Researcher: Which surface does this minibinder cover? The target is a heme-binding protein from Paenibacillus montanisoli.

Target sequence: MSLTLAKHLLAASVHKAVLMGLRCDIAIADEGGNMVAFYRMDQARAGDIEVSQNKAWSSVALKMPTSVIAQMAQPGGDAYGINTTNNGRVVILGGGIPLRSRNKVIGGVGVSGGTSAQDAEVADAAVQAFHYLASHAT

Starting binder: ERERDRRRLERMIKLLKRQIRSLEEDLKRSTDGEVRKELERILAFFKDLLAEVKEEMRRDEEERQ

Predicted structure:
């Protein structure tokens, strides 16, 4: 995950958020879950800053979308209580998506500011740009 | 490897140009002042990023010569 790539992915999500009428915090993480780039839209809630960053981290650390983590963490699910691990860092809300190249997680995107479904849509804009840029003549 | 990196930069330039065009069309349709302000900020960001990628590609070509 380079800064240039992270800036590109981040801008794609910000554009989507604007068109949806949302005020989001948007984070791009590397393969270690470390922040590479962060964008706070004007009037985005301060409470969404850490949530967006932890969504990016959670998707990398668990190698799955945070929407999938959330489903598994429902009462009676196999991952019930996972949000209490890692000092409460695991986010069980949609909007975090791992970025995969050749079936390896190389980073993650995290979005917070709308509903979980809206956050996932905003994050998906970065995923689509990533897939375009990572595409090889296969 | 340099050839793969060049192709990735070319893909970035192509996508950025498309995204800039799309953003410019969105600005033409937008009538809300706050939405326009955000679109103008992102447009400037994309244009700066496009210039960065073009410069990176130009430097890479000079090193081969």
């Amino acid at each position: 995950m380079s800064l240039t790539l992270a800036k590109h992915l981040l801008a794609a999500s910000v554009h989507k958020a604007v068109l949806m009428g949302l005020r989001c915090d948007i984070a791009i993480a590397d393969e270690g879950g470390n922040m590479v780039a962060f964008y706070r839209m004007d009037q985005a809630r301060a409470g969404d800053i850490e949530v967006s960053q932890n969504k990016a981290w959670s998707s990398v650390a668990l190698k799955m979308p945070t929407s999938v983590i959330a489903q598994m963490a429902q009462p009676g699910g196999d991952a019930y209580g996972i949000n209490t691990t890692n000092n409460g860092r695991v986010v069980i809300l949609g909007g975090g998506i791992p970025l995969r190249s050749r079936n390896k997680v190389i980073g993650g995107v995290g979005v917070s500011g709308g509903t979980s479904a809206q956050d996932a849509e905003v994050a998906d804009a970065a995923v689509q740009a990533f897939h375009y840029l990572a595409s090889h003549a296969t | 490897e340099r050839e793969r990196d060049r192709r990735r930069l070319e893909r970035m330039i192509k996508l950025l140009k498309r995204q800039i065009r799309s953003l410019e069309e969105d600005l033409k349709r937008s009538t809300d002042g706050e939405v326009r302000k955000e679109l103008e900020r992102i447009l400037a960001f994309f244009k700066d990023l496009l210039a960065e990628v073009k410069e990176e590609m130009r430097r890479d070509e000079e090193e081969r010569q």

Modeller: Its two helices lie across the target helices running through T4 to L19 and A129 to A137, and reach nearby loops. All structures and outcomes here are computed, with each effect judged by comparing predicted interfaces rather than by measurement.

Researcher: What does V53→Q do? This valine in the binder's second helix grazes target T4.

Modeller: The predicted effect is strongly negative, leaving no reliable pose. That faint contact hardly explains it. The starting design remains the parent.

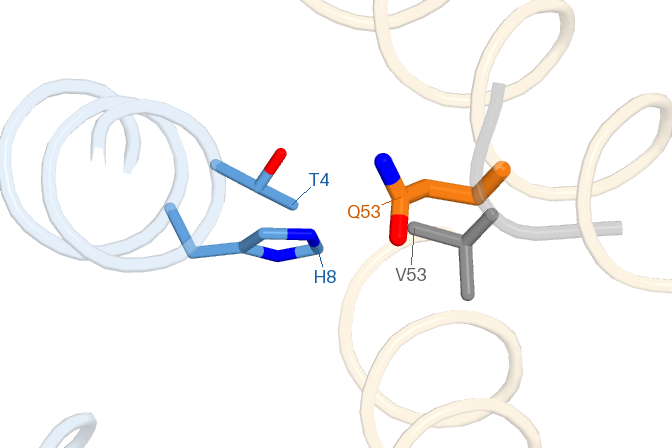
V53→Q beside target T4 and H8, with the old side chain gray, the new one orange and target residues blue. Throughout, dashed lines are the polar contacts of just the one model drawn; only those that persist from model to model count as bonds in the text.

Researcher: What about L16→D with E34→N? L16, in the first helix, rests against target H8, and E34, in the second, brushes target R23.

Modeller: This variant ranks higher and becomes the parent. D16 hydrogen-bonds to H8, N34 still brushes R23, and binder Q19 switches its hydrogen bond from H8 to target H15. A carboxylate may suit the histidine, though neither change is isolated.

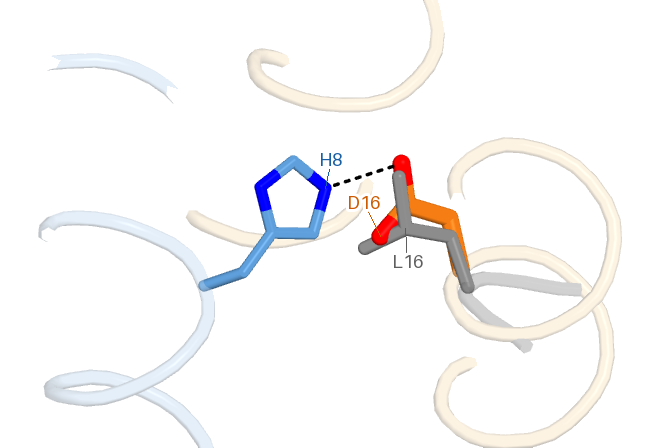
L16→D beside target H8.

Researcher: And E52→S? That second-helix glutamate forms a salt bridge with target K7.

Modeller: It is predicted to be very harmful. Serine keeps no steady contact, probably because it lacks both the reach and the charge to pair with lysine.

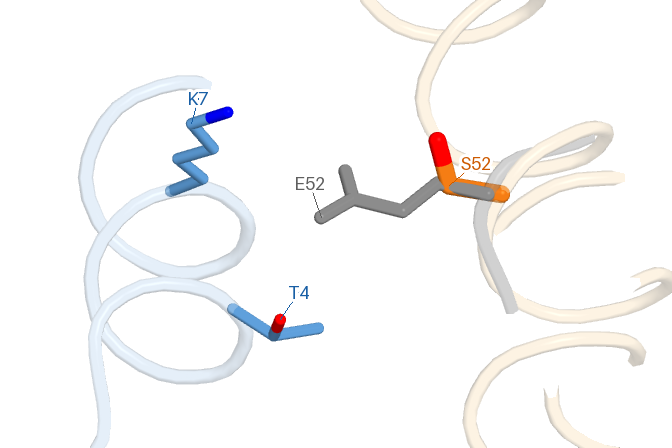
E52→S beside target T4 and K7.

Researcher: How do D16→V and Q19→S fare? The old residues hydrogen-bond to target H8 and H15, respectively.

Modeller: They rank far lower. V16 leans against H8 and S19 barely reaches it. Losing both bonds to the histidines is a plausible cause.

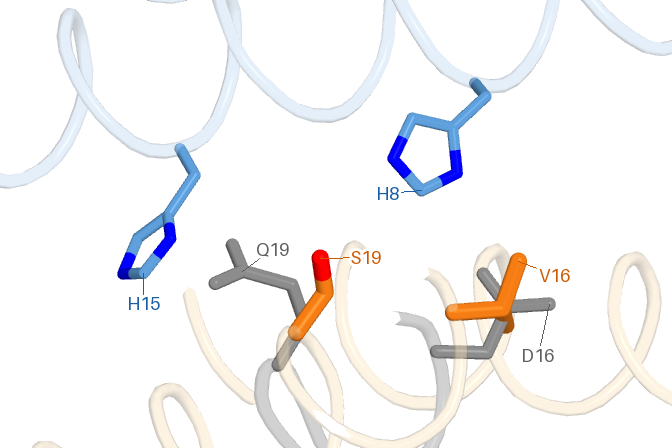
D16→V and Q19→S beside target H8 and H15.

Researcher: What of R11→A? This first-helix arginine lies against target Y132 and L133 and hydrogen-bonds to the Y132 backbone.

Modeller: The predicted effect is positive, so it is carried forward. Alanine nestles against target L133, H136 and A137, while binder R7 meets A137 and R18 meets Y132. A small side chain probably lets the helices fit more snugly, although Q19 loses its hydrogen bond.

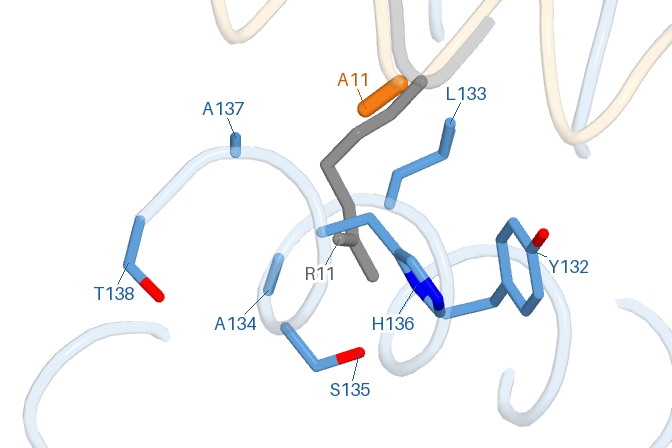
R11→A beside target residues Y132 through T138.

Researcher: Suppose we combine L23→Y and L49→E? L23 sits against target H15, and L49 against target K7 and H8.

Modeller: That ranks far lower, with no dependable pose. Tyrosine may crowd its site, or glutamate may put charge where nonpolar packing is needed; the two cannot be separated.

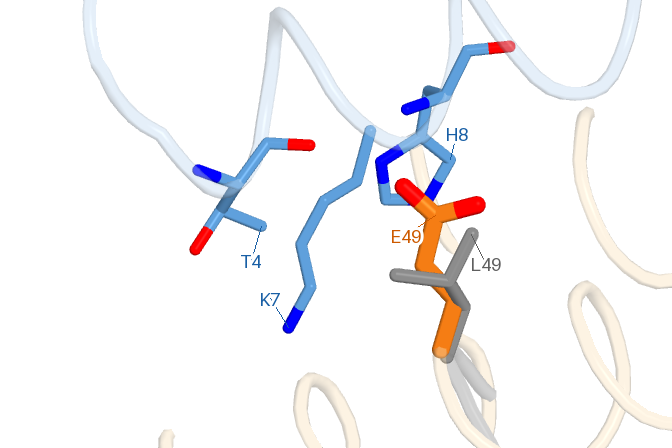
L49→E beside target T4, K7 and H8, with the variant laid onto the parent's pose.

Researcher: And R18→Y with E52→V? R18 lies along target Y132, and E52 pairs with target K7.

Modeller: The pair is predicted to do substantial harm. Neither replacement holds a steady contact. As with serine at 52, the missing salt bridge is a likely contributor.

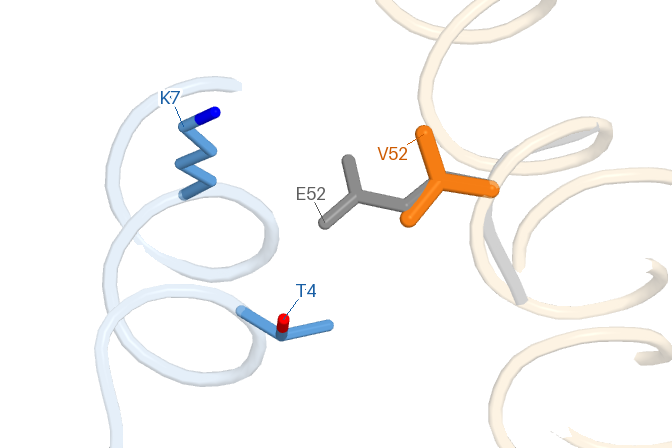
E52→V beside target T4 and K7.

Researcher: What happens with L39→M and F45→L, both in the second helix? L39 contacts target V18, and F45 covers target K7 and A11.

Modeller: The predicted effect is negative. M39 only skims V18 and target L19, and L45 keeps A11 but loses K7. Binder D26 also loses its hydrogen bond to target H15. Looser packing at either site could be responsible.

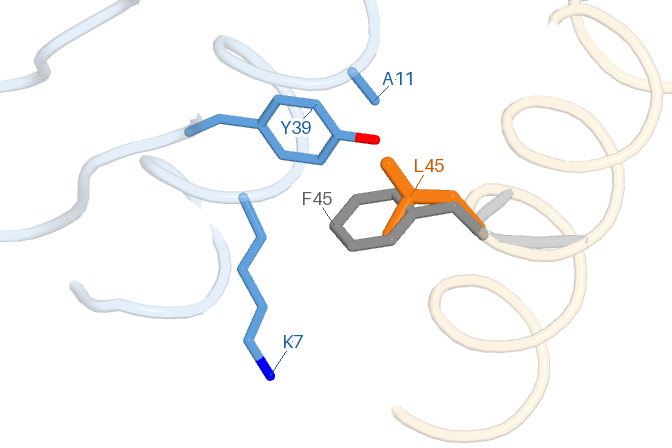
F45→L beside target K7, A11 and Y39.

Researcher: How about Q19→S with F46→Y? Q19 now just grazes target H15, and F46 sits on target A11.

Modeller: Together they are predicted to be helpful, giving a new parent. S19 has no steady contact, while Y46 keeps the packing and hydrogen-bonds to the backbone of target A12. The added hydroxyl is an appealing explanation, but it is not tested alone.

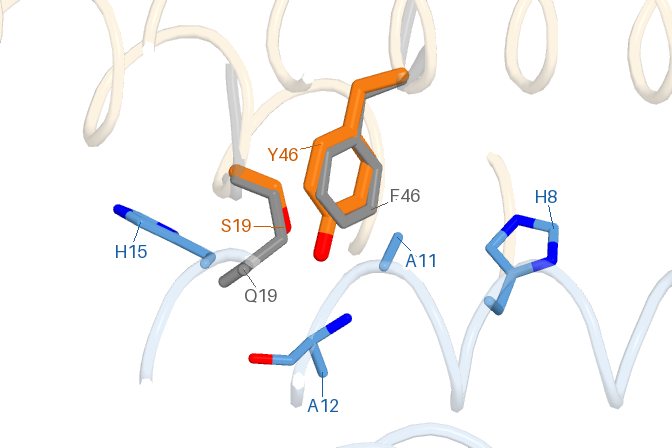
F46→Y and Q19→S beside target H8, A11, A12 and H15.

Researcher: What about M12→F and E38→G? M12 packs among target T4, L5, H8 and L133. E38 contacts target V18 and forms a salt bridge with target R23, close to the like-charged target D42.

Modeller: The variant ranks about level, so the parent stays. F12 keeps the same four partners, while G38 barely meets V18. Relief from repulsion may offset the lost salt bridge.

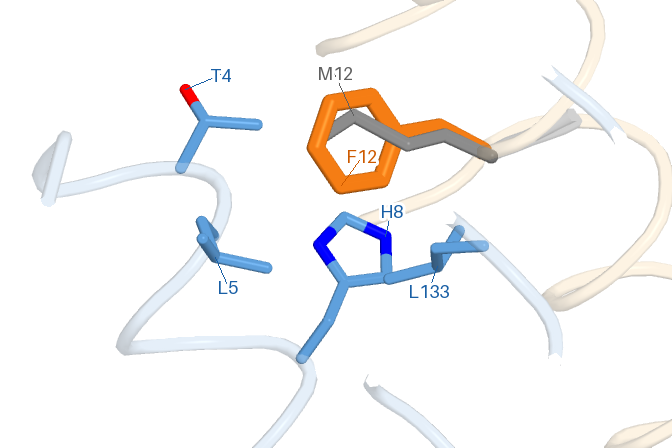
M12→F beside target T4, L5, H8 and L133.

Researcher: And M12→Q with K14→Q? M12 fills that same patch, and K14 lightly touches target Y132.

Modeller: This ranks lower. Q14 still brushes Y132, but Q12 retains only target H8 and L133. A polar amide probably suits this largely nonpolar patch poorly, though the K14 change may contribute.

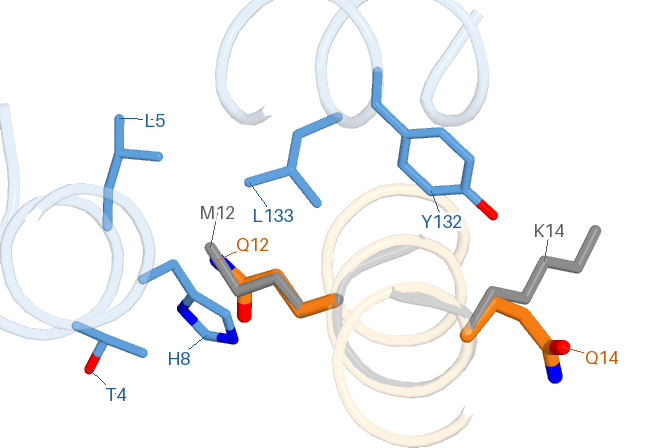
M12→Q and K14→Q beside target T4, L5, H8, Y132 and L133.

Researcher: What do R18→K and E56→D do? R18 rests on target Y132, and E56 grazes target T4.

Modeller: They are predicted to be harmless but bring no gain, and are not kept. K18 still lies on Y132, presumably through its similarly long chain, and D56 gives up only a marginal contact.

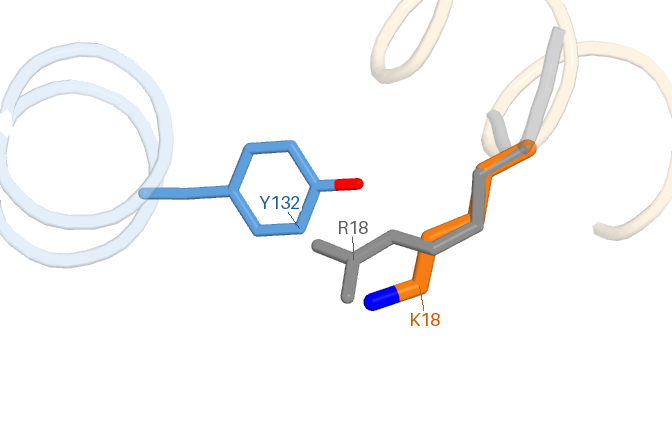
R18→K beside target Y132.

Researcher: What about M12→F alone, replacing the methionine against target T4, L5, H8 and L133?

Modeller: The predicted effect is neutral, and methionine stays. Phenylalanine reaches all four, so either large nonpolar residue seems to serve. This also suggests that E38→G mattered little.

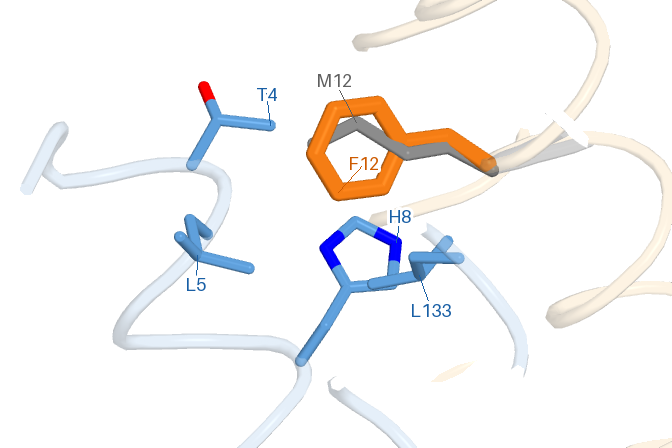
M12→F beside target T4, L5, H8 and L133.

Researcher: How do D16→A and D26→Q compare? These first-helix aspartates hydrogen-bond to target H8 and H15, respectively.

Modeller: Their predicted effect is negative. Q26 preserves the bond to H15, but A16 scarcely touches H8. Losing the aspartate's bond to H8 may be the cost, even though the backbone of binder M12 gains one.

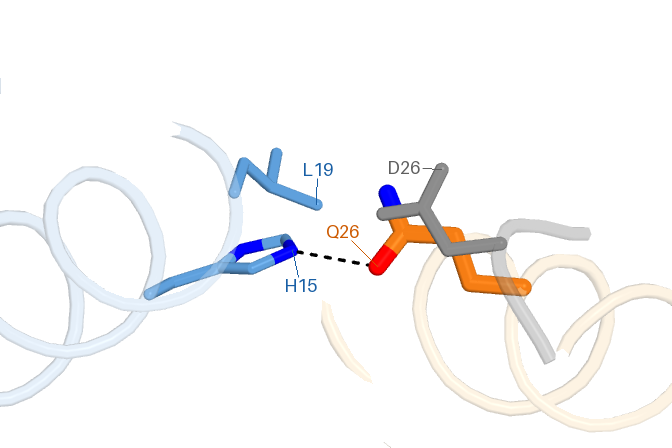
D26→Q beside target H15 and L19.

Researcher: And N34→R? This asparagine currently has no steady target contact.

Modeller: The ranking hardly moves, so the parent stands. R34 lies against target R23, where added packing and repulsion between positive charges may cancel.

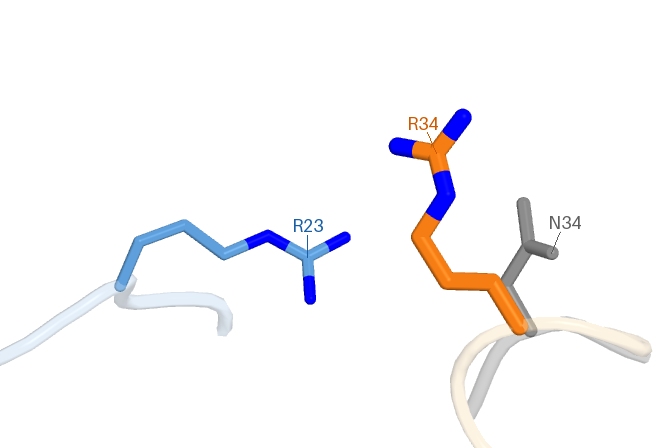
N34→R beside target R23.

Researcher: What about R7→V with I42→V? R7 contacts target A137 and hydrogen-bonds to its backbone, while I42 sits on target A11 and V14.

Modeller: This ranks about the same and is not adopted. V7 still touches A137 without the hydrogen bond, and V42 contacts target H15 instead. Both sites appear to have some latitude.

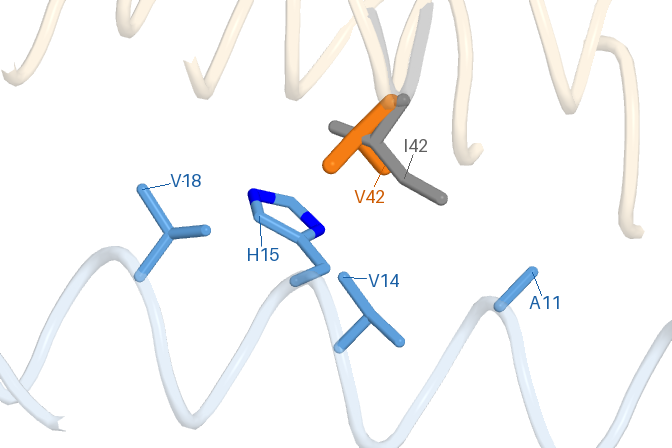
I42→V beside target A11, V14, H15 and V18.

Researcher: Which design comes out best overall?

Modeller: The parent carrying R11→A, L16→D, Q19→S, E34→N and F46→Y. It ranks far higher than the start, with a confidently predicted interface.

Its sequence is: ERERDRRRLEAMIKLDKRSIRSLEEDLKRSTDGNVRKELERILAFYKDLLAEVKEEMRRDEEERQ

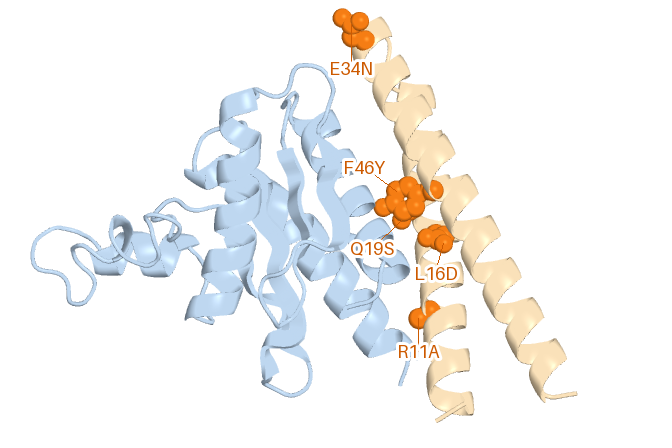
The final complex, with the target pale blue, the binder pale orange and side chains that differ from the start as orange spheres.

Researcher: What does this target want from a binder?

Modeller: On the first helix, the predictions favor a small residue at 11 against target L133, H136 and A137, a large nonpolar one at 12, and hydrogen-bonding aspartates at 16 and 26 facing target H8 and H15. On the second, they favor glutamate at 52 opposite target K7, and aromatic residues at 45 and 46 over target A11, with tyrosine at 46 reaching the target backbone. Binder L23, L39 and L49 supply the surrounding packing.

They argue against removing the charge at 52 or putting glutamine at 53. Polar replacements at 12 and 49 also look unfavorable, though that evidence, like much of the rest, comes from paired changes.